# Nanobody substitutions against a phage protein

The target is a phage protein: MKKTLTLLLALFAIGVTSSVRAEDEIKWELDPDTSPAIHVTISPENGTNKLHFTLPKGWSVSFKKKDSSANKSYSPVKINDKSLSEYCKPQHNNGTQGTKNTSPKVITSDSETNHCKLSFIYNDNHGDGGLPITVTVDKPNEGDELTLLYRADDGFFGGFTKLKDSQTLKKEKEKKERQLAEEKQIEEERKHVEQKQLEESMLKQIREEDHKPWHQRLSESIQQDQWWNFKGLFQ

The starting nanobody, numbered sequentially like the target, is: QVQLQESGGGLVQAGGSLRLSCAASGSTSKIDYMGWYRQAPGKQRELVAVINSRSPYYADSVKGRFTISRDNAKNTVYLQMDSLRPEDTAVYYCNARTWDNPFKRYWGQGTQVTVSS

Modelled complex:
């Protein structure tokens, strides 16, 4: 019992220290507590991550990033290896008309100030089996979340994919493992206490049986039988 | 087939609270998302909140004031609406989706929420 508690404390210390120090390759990872509507794979790179997914016909995706301050609309650095600014071309250039026929179609929301911000990426009629899309996003800071929000072809919500930074997910996994180990240890201790209480209750019943009027006759009979039984064993 | 039954709507003063419930019945084992939409008169139906098995998503207009939760054993989703404003007045619709047919939507009949100033 006490050795088990000492072992548990040592595991907690090792797990916490290890988690905090392994951060030189922080990256986006799929949150295991989410059931993503569209499968997203992640390729880490220097300073960025690439997200790969296939957008069904008529679907769109937008991005929200949560940092320490707020959960705001987020613009990827690149979409299919083109910088976002290449999609925010003036109306008299071929960029806007080109995006109508090229996939993906990229809709921006801030043309008045020349600040290029993504509203959504849309597959407006591309290809059997959907449209493969690669976006390049900045790597996370610890505690950041990135959410891909989908709209289905009927205009309603199509689901989401949530990503968290690798350090937070590692800490959450280690915390869950420590909590599970602690719960298992507490349950084993509870079972041990229950067994001791049962044993004490049985012993109490045995002592009460010894005080009954017939118990002295039984006790004397058992002593004589034990004595004769010992004699029989040496035969 | 999935059937949805909403309850908990009503009239409440601004700043007050309501709790909506939506119970799913029928072929519920395949439900991957449940959530709430709302529709004010003359407006399009808009997403309020959605939840998969445990992870919620909220529209910006309700974040911090509304909480969605799900009781998987009862196949029921709840929307706790706090700090209600008159602009929250709408018919609230429960919605569900199954993973085997993500293009089909199951809707409840709607429940009226009215927030008086």
């Amino acid at each position: 019992m006490k050795k088990t508690l000492t072992l548990l404390l040592a595991l907690f210390a090792i797990g916490v220290t290890s988690s905090v120090r392994a951060e030189d390759e922080i990256k986006w990872e799929l949150d295991p507590d989410t059931s993503p509507a569209i499968h997203v794979t992640i390729s880490p790179e220097n300073g960025t991550n690439k997200l790969h997914f296939t957008l069904p016909k008529g679907w769109s995706v937008s991005f929200k990033k949560k940092d320490s301050s707020a959960n705001k609309s987020y613009s990827p650095v690149k979409i299919n290896d083109k910088s976002l600014s290449e999609y925010c071309k003036p109306q008299h250039n071929n960029g806007t008309q080109g995006t109508k026929n090229t996939s993906p179609k990229v809709i921006t929301s801030d043309s008045e100030t020349n600040h290029c911000k993504l509203s959504f990426i849309y597959n407006d009629n591309h290809g059997d089996g959907g449209l493969p899309i690669t976006v390049t996003v900045d790597k996370p800071n610890e505690g950041d979340e990135l959410t891909l929000l989908y709209r289905a072809d009927d205009g309603f919500f199509g689901g989401f994919t949530k990503l968290k930074d690798s350090q937070t997910l590692k800490k959450e996994k280690e915390k869950k493992e420590r909590q599970l180990a602690e719960e298992k240890q507490i349950e084993e201790e509870r079972k041990h206490v229950e067994q001791k209480q049962l044993e004490e209750s049985m012993l109490k019943q045995i002592r009460e049986e010894d005080h009954k009027p017939w118990h002295q006759r039984l006790s004397e009979s058992i002593q004589q039988d034990q004595w004769w039984n010992f004699k029989g064993l040496f035969q | 087939q999935v059937q949805l039954q909403e309850s908990g709507g009503g009239l409440v003063q601004a700043g007050g609270s309501l709790r909506l419930s939506c119970a799913a019945s029928g072929s519920t084992s395949k439900i991957d998302y449940m959530g709430w939409y709302r529709q004010a008169p003359g407006k399009q139906r808009e997403l309020v909140a959605v939840i998969n098995s445990r992870s919620p998503y909220y529209a910006d207009s309700v974040k911090g004031r509304f909480t969605i939760s799900r009781d998987n054993a009862k196949n029921t989703v709840y929307l706790q609406m706090d700090s209600l404003r008159p602009e929250d007045t709408a018919v609230y619709y429960c919605n569900a989706r199954t993973w085997d047919n993500p293009f089909k939507r199951y809707w409840g009949q709607g429940t009226q929420v009215t927030v008086s100033s």

All structures and binding changes here are computational predictions, not experimental observations.

## 1. Y33→F/P56→R/R105→I

The binder's Y33, in CDR1, hydrogen-bonds to the backbone of target S35 and F160 and lies against A37, G159 and F160. P56 in CDR2 grazes target F160 and K162. R105 in CDR3 forms a salt bridge with target D154, rests on F156 and hydrogen-bonds to the F157 backbone.

Against the starting baseline, this mutant computes as strongly negative for binding. It has no reliable pose. Losing both the hydroxyl and the guanidinium may cost polar anchors, but the substitutions cannot be judged separately.

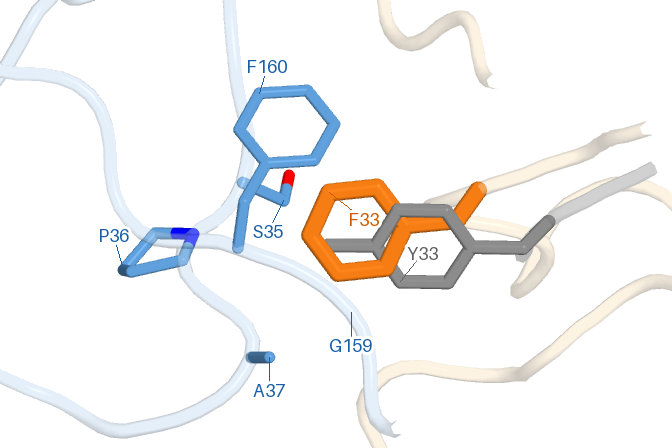
Y33→F near target S35, A37, G159 and F160, with the old side chain gray, the new one orange and target residues blue. The close-ups each come from a single predicted structure, whose polar contacts are dashed; only those that persist from model to model count as bonds in the text.

## 2. R54→V

R54 in CDR2 only brushes target D33. The mutant is predicted to be affinity-reducing, and the model cannot place it with confidence. So light a contact does little to explain the loss, although β-branched valine may suit this loop poorly.

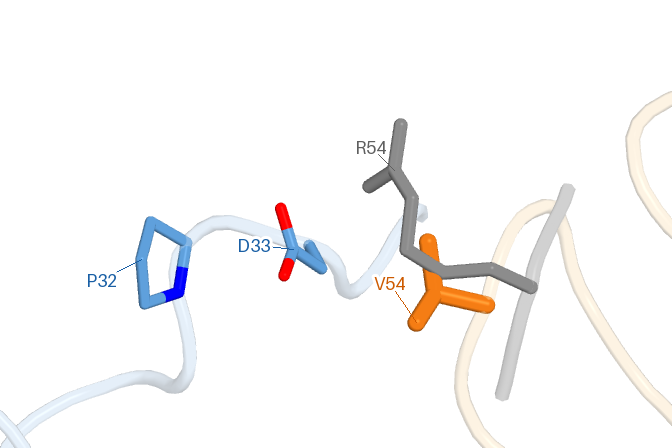
R54→V beside target P32 and D33.

## 3. R105→L

This substitution alone replaces the arginine that engages target D154, F156 and F157. The model suggests that it loosens binding, and no dependable pose emerges. Leucine could still cover an aromatic ring, but offers neither charge nor side-chain hydrogen bonds, which probably matter here.

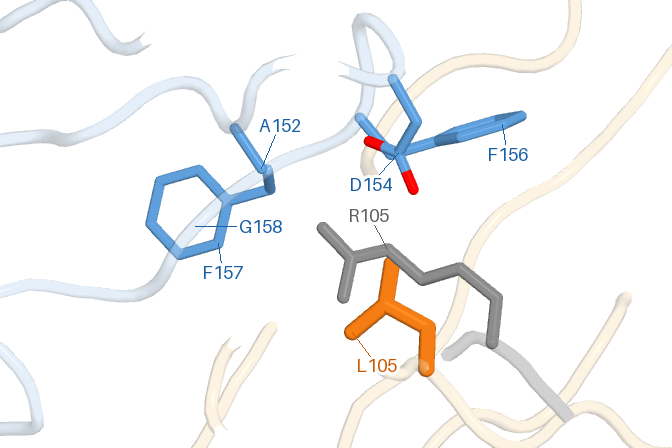
R105→L near target D154, F156 and F157.

## 4. N52→Q/R54→Y

In CDR2, N52 rests against target F160, while R54 grazes D33. With both replaced, predicted binding rises.

Q52 keeps the F160 contact and hydrogen-bonds to the backbone of target S35 and F160; Y54 still only brushes D33. The binder's Y33 gives up those same backbone partners and its G159 contact, bonding instead to the F157 backbone. Binder S55 gains a hydrogen bond to target T34, and binder Y57 now meets F157. Glutamine's extra reach plausibly drives this rearrangement, though neither substitution is isolated. The pair becomes the baseline.

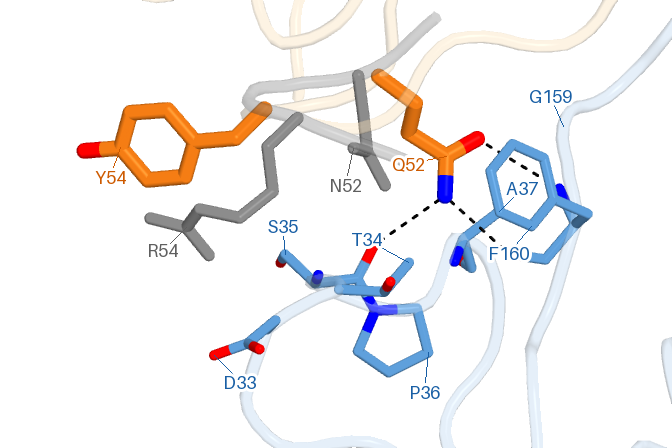
N52→Q/R54→Y near target D33, T34, S35 and F160.

## 5. R105→K

R105 now lies against target D154 and F156, forms the D154 salt bridge and hydrogen-bonds to the backbone of F156 and F157. The lysine mutant underperforms the baseline in the prediction.

K105 retains only the F156 packing, and the bond from binder S55 to target T34 also disappears. Positive charge alone seems insufficient: arginine's flat guanidinium can serve an acid and backbone carbonyls together.

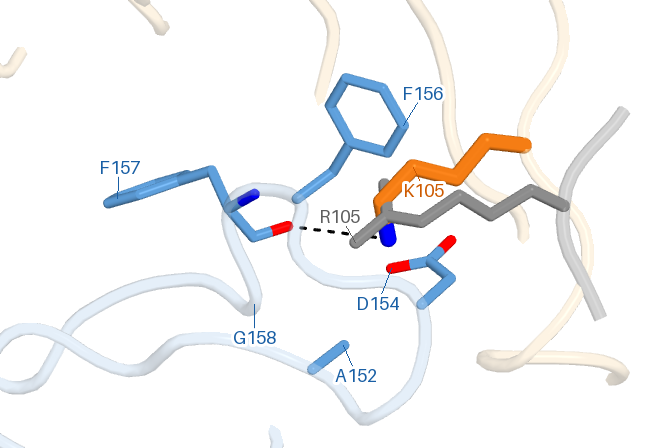
R105→K near target D154, F156 and F157.

## 6. D32→N/Q52→N

The binder's D32 in CDR1 has no stable target contact, whereas Q52 bonds to the backbone of target S35 and F160. Under these substitutions, modelled binding is much worse, with no trustworthy pose. The shorter amide may fall short of those partners, but neutralizing D32 could also contribute.

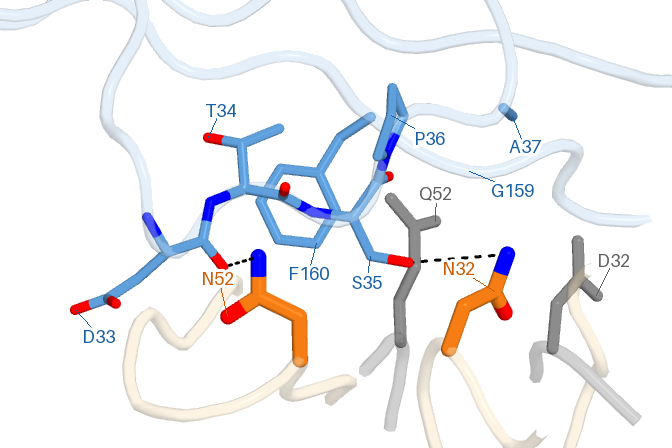
D32→N/Q52→N, with target T34, S35 and F160.

## 7. S55→R/P56→Y

S55 hydrogen-bonds to target T34 and sits against T34 and F160; P56 just reaches F160. Relative to the baseline, the computed effect is strongly negative, and the pose is unresolved. Two bulky side chains may crowd this part of CDR2, and removing proline may also alter its shape.

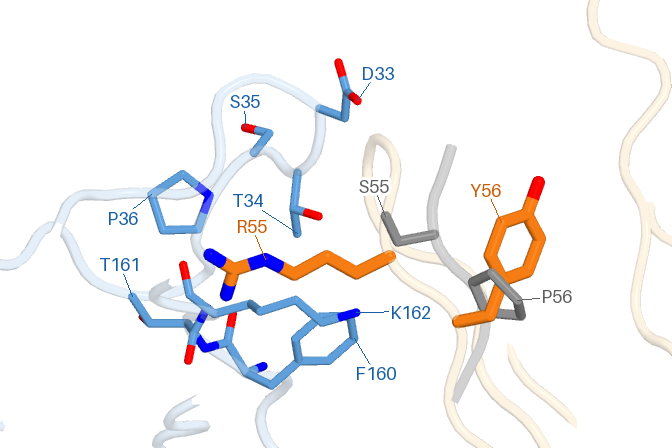
S55→R/P56→Y laid onto the baseline's pose, near target T34, F160 and K162.

## 8. S53→T/S55→R

S53 in CDR2 lightly touches target S35, and S55 contacts T34 and F160. This mutant is classed as strongly affinity-reducing by the model, again without a reliable pose. Arginine at 55 is common to this mutant and the previous one. It may be too large, or repelled by target K162, but it is never tested alone.

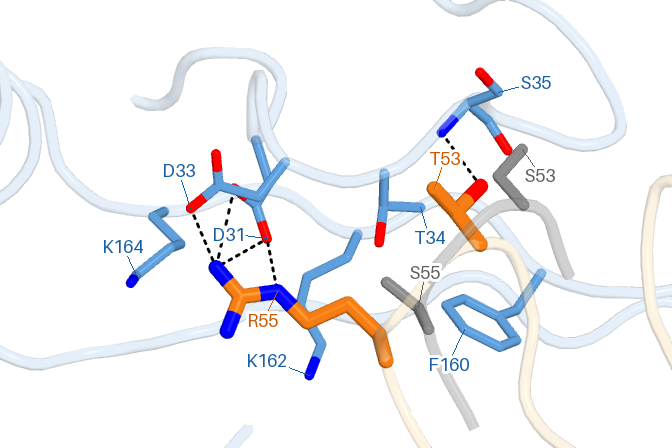
S53→T/S55→R near target T34, S35, F160 and K162.

## 9. W99→Y

W99 in CDR3 makes no persistent contact with the target. The modelled complex suggests that tyrosine tightens binding. Y99 has no persistent contact either, so the contacts leave the gain unexplained; a smaller, more polar ring might help CDR3 settle. The substitution joins the baseline.

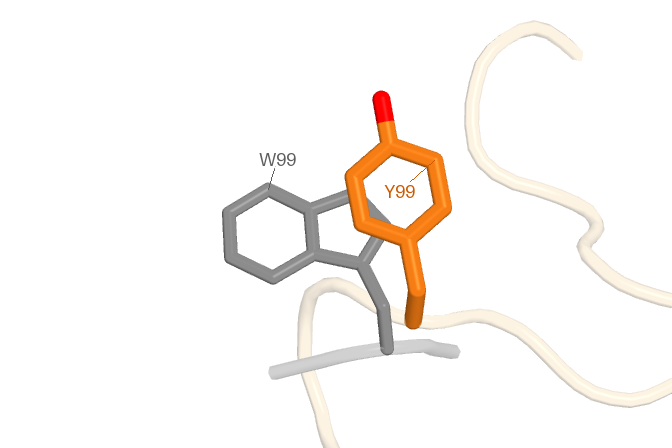
W99→Y, with no target residue close enough to be drawn.

## 10. F103→M

F103 in CDR3 leans on target W59. With methionine there, binding drops, per the model. M103 still meets W59, so the difference may lie in contact quality: a rigid ring probably complements the indole better than a flexible thioether chain.

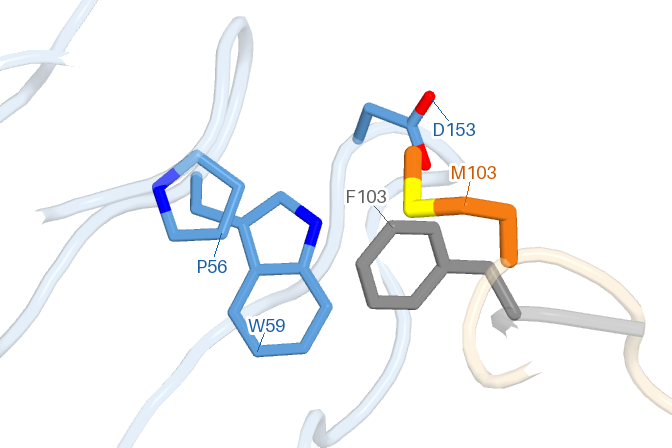
F103→M near target P56, W59 and D153.

## 11. Y57→E/F103→W

Y57 in CDR2 covers target L149, F157 and F160, and F103 rests on W59. The binder bearing both substitutions is predicted to fall far below the baseline and cannot be placed reliably. Glutamate gives up hydrophobic coverage and tryptophan may be too bulky, but their shares of the loss are unknown.

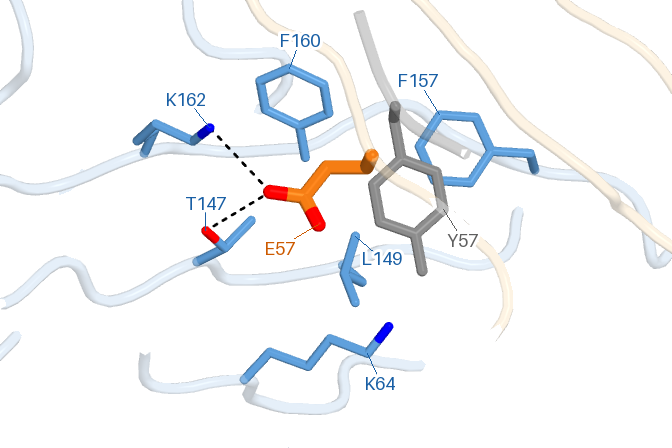
Y57→E near target K64, L149, F157, F160 and K162.

## 12. Y33→S/Q52→N

Y33 hydrogen-bonds to the backbone of target F157, and Q52 to that of S35 and F160. With both shortened, expected binding is much worse and the pose is uncertain. Both mutants that restore N52 fare badly, which suggests that glutamine's length matters, although each carries another substitution.

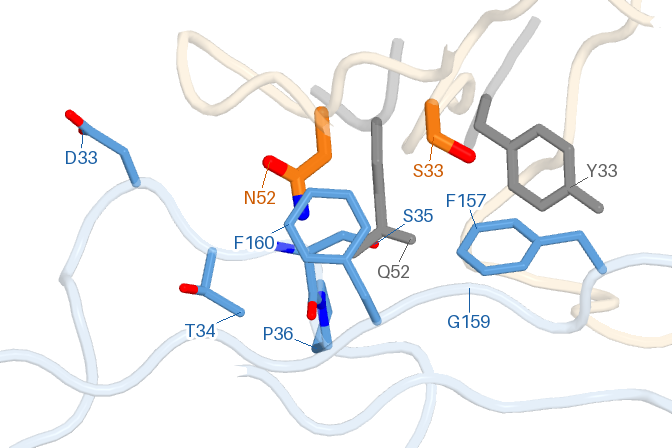
Y33→S/Q52→N near target S35, F157 and F160.

## 13. P56→D

P56 has no lasting target contact in the current baseline. Aspartate here computes as strongly negative for binding.

D56 grazes target F160 and K162, and binder S55 gains a hydrogen bond to K162. These additions do not account for the loss. Proline's restraint on the loop may matter in this particular sequence.

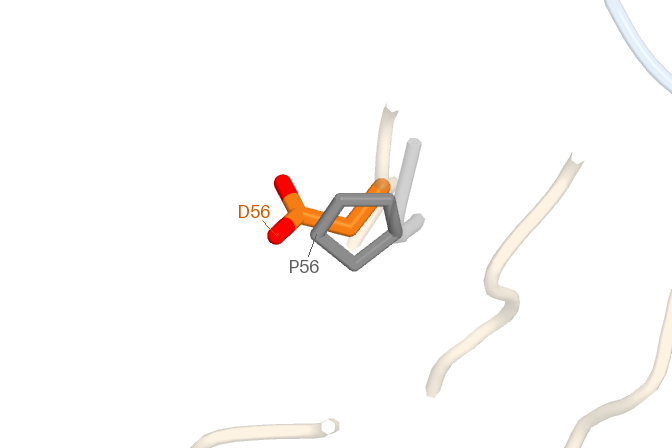
P56→D, with no target residue near enough to be shown.

## 14. Y57→N/R105→S

Y57 covers target L149, F157 and F160, while R105 engages D154, F156 and F157. The mutant is predicted to be strongly affinity-reducing.

N57 only skims target T147, L149 and F160, and S105 keeps just a hydrogen bond to D154. The binder's R97 leaves the G158 backbone to take over the D154 salt bridge and the F157 backbone bond. That apparently cannot compensate for the combined changes, which include lost packing at both positions.

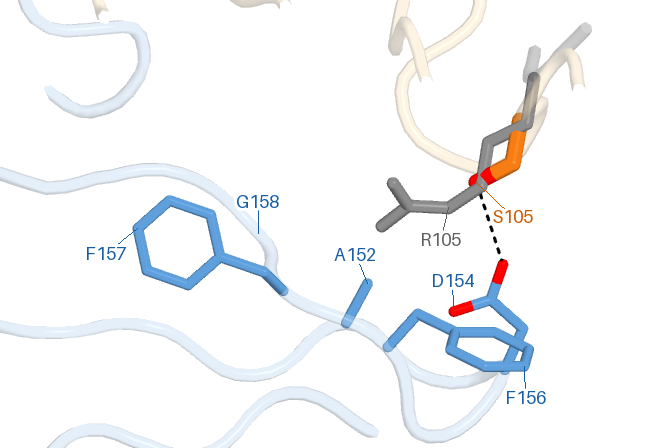
R105→S near target D154, F156 and F157.

## 15. Y57→E/R97→F

Y57 lies on target L149, F157 and F160; R97 in CDR3 touches G158 and bonds to its backbone. The model suggests that this pair leaves binding about unchanged.

E57 keeps the F160 contact and forms a salt bridge with target K162, while F97 settles against W59 and A152. Binder Y33 now meets target G158 and binder Y99 meets A37, but binder D60 loses its salt bridge with target K64. Gains and losses plausibly cancel, so E57 can be tolerated in some combinations. The baseline stays as it is.

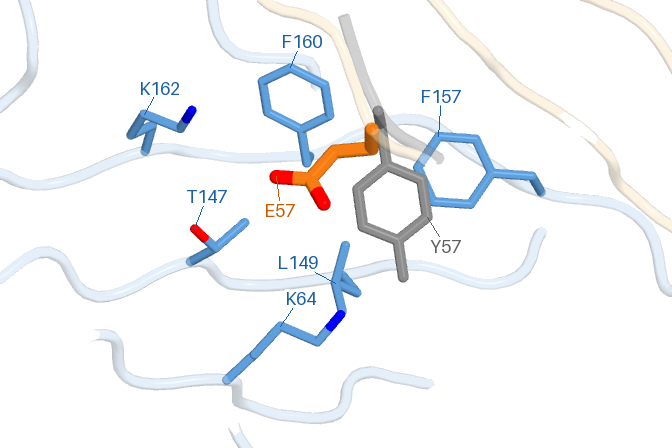
Y57→E beside target K64, L149, F157, F160 and K162.

## 16. Y33→L/P56→D/R97→V

Y33 bonds to the backbone of target F157, P56 has no stable contact, and R97 touches and bonds to G158. With all three replaced, binding rises, per the model.

L33 skims target F157, G158 and G159, D56 grazes F160 and K162, and V97 has no stable contact. Binder S53 and Y54 gain hydrogen bonds to the backbone of target D33, and Y54 also packs against that residue, while Q52 loses its S35 bond. Smaller side chains at 33 and 97 may let CDR2 seat more closely. No substitution can be credited alone, and D56, unfavorable by itself, evidently depends on context. All three are kept.

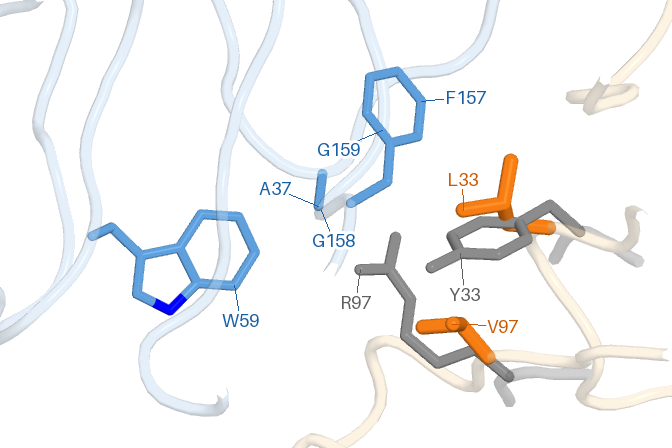
Y33→L/R97→V near target W59, F157, G158 and G159.

## The resulting design

The best design carries Y33→L/N52→Q/R54→Y/P56→D/R97→V/W99→Y. It has a confidently modelled interface and is predicted to bind far better than the start.

Its sequence is: QVQLQESGGGLVQAGGSLRLSCAASGSTSKIDLMGWYRQAPGKQRELVAVIQSYSDYYADSVKGRFTISRDNAKNTVYLQMDSLRPEDTAVYYCNAVTYDNPFKRYWGQGTQVTVSS

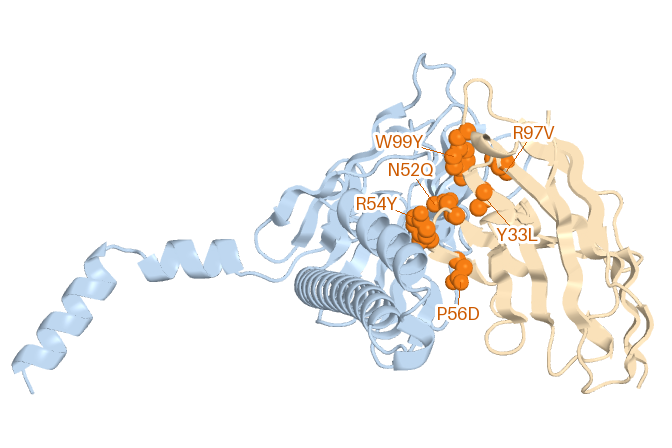
The whole final complex, with the target pale blue, the binder pale orange and side chains that differ from the start as orange spheres.

## What this target wants

The predictions favor hydrophobic coverage of target F156, F157 and F160. Binder framework residues Y37, R45 and W107 surround F156, L47 and V50 meet F157, and binder D60 pairs with target K64; none of these binder positions is varied here. In CDR3, they favor arginine at 105 for target D154 and the nearby backbone, and phenylalanine at 103 against W59. Tyrosine is preferred to tryptophan at 99, and in the final model it reaches target A37 and G158.

In CDR2, the favored arrangement has glutamine at 52 bonding to target T34 and the F160 backbone, with S53 and Y54 along the D33–S35 loop. A small polar residue at 55 bonds to target K162, and Y57 covers L149 and F160 while bonding to K64.

The predictions argue against replacing R105, even with lysine, and against valine at 54 or methionine at 103. With less certainty, they discourage shortening Q52 or putting arginine at 55. Smaller aliphatic residues at 33 and 97 and aspartate at 56 are supported only as a set; P56→D alone is strongly disfavored.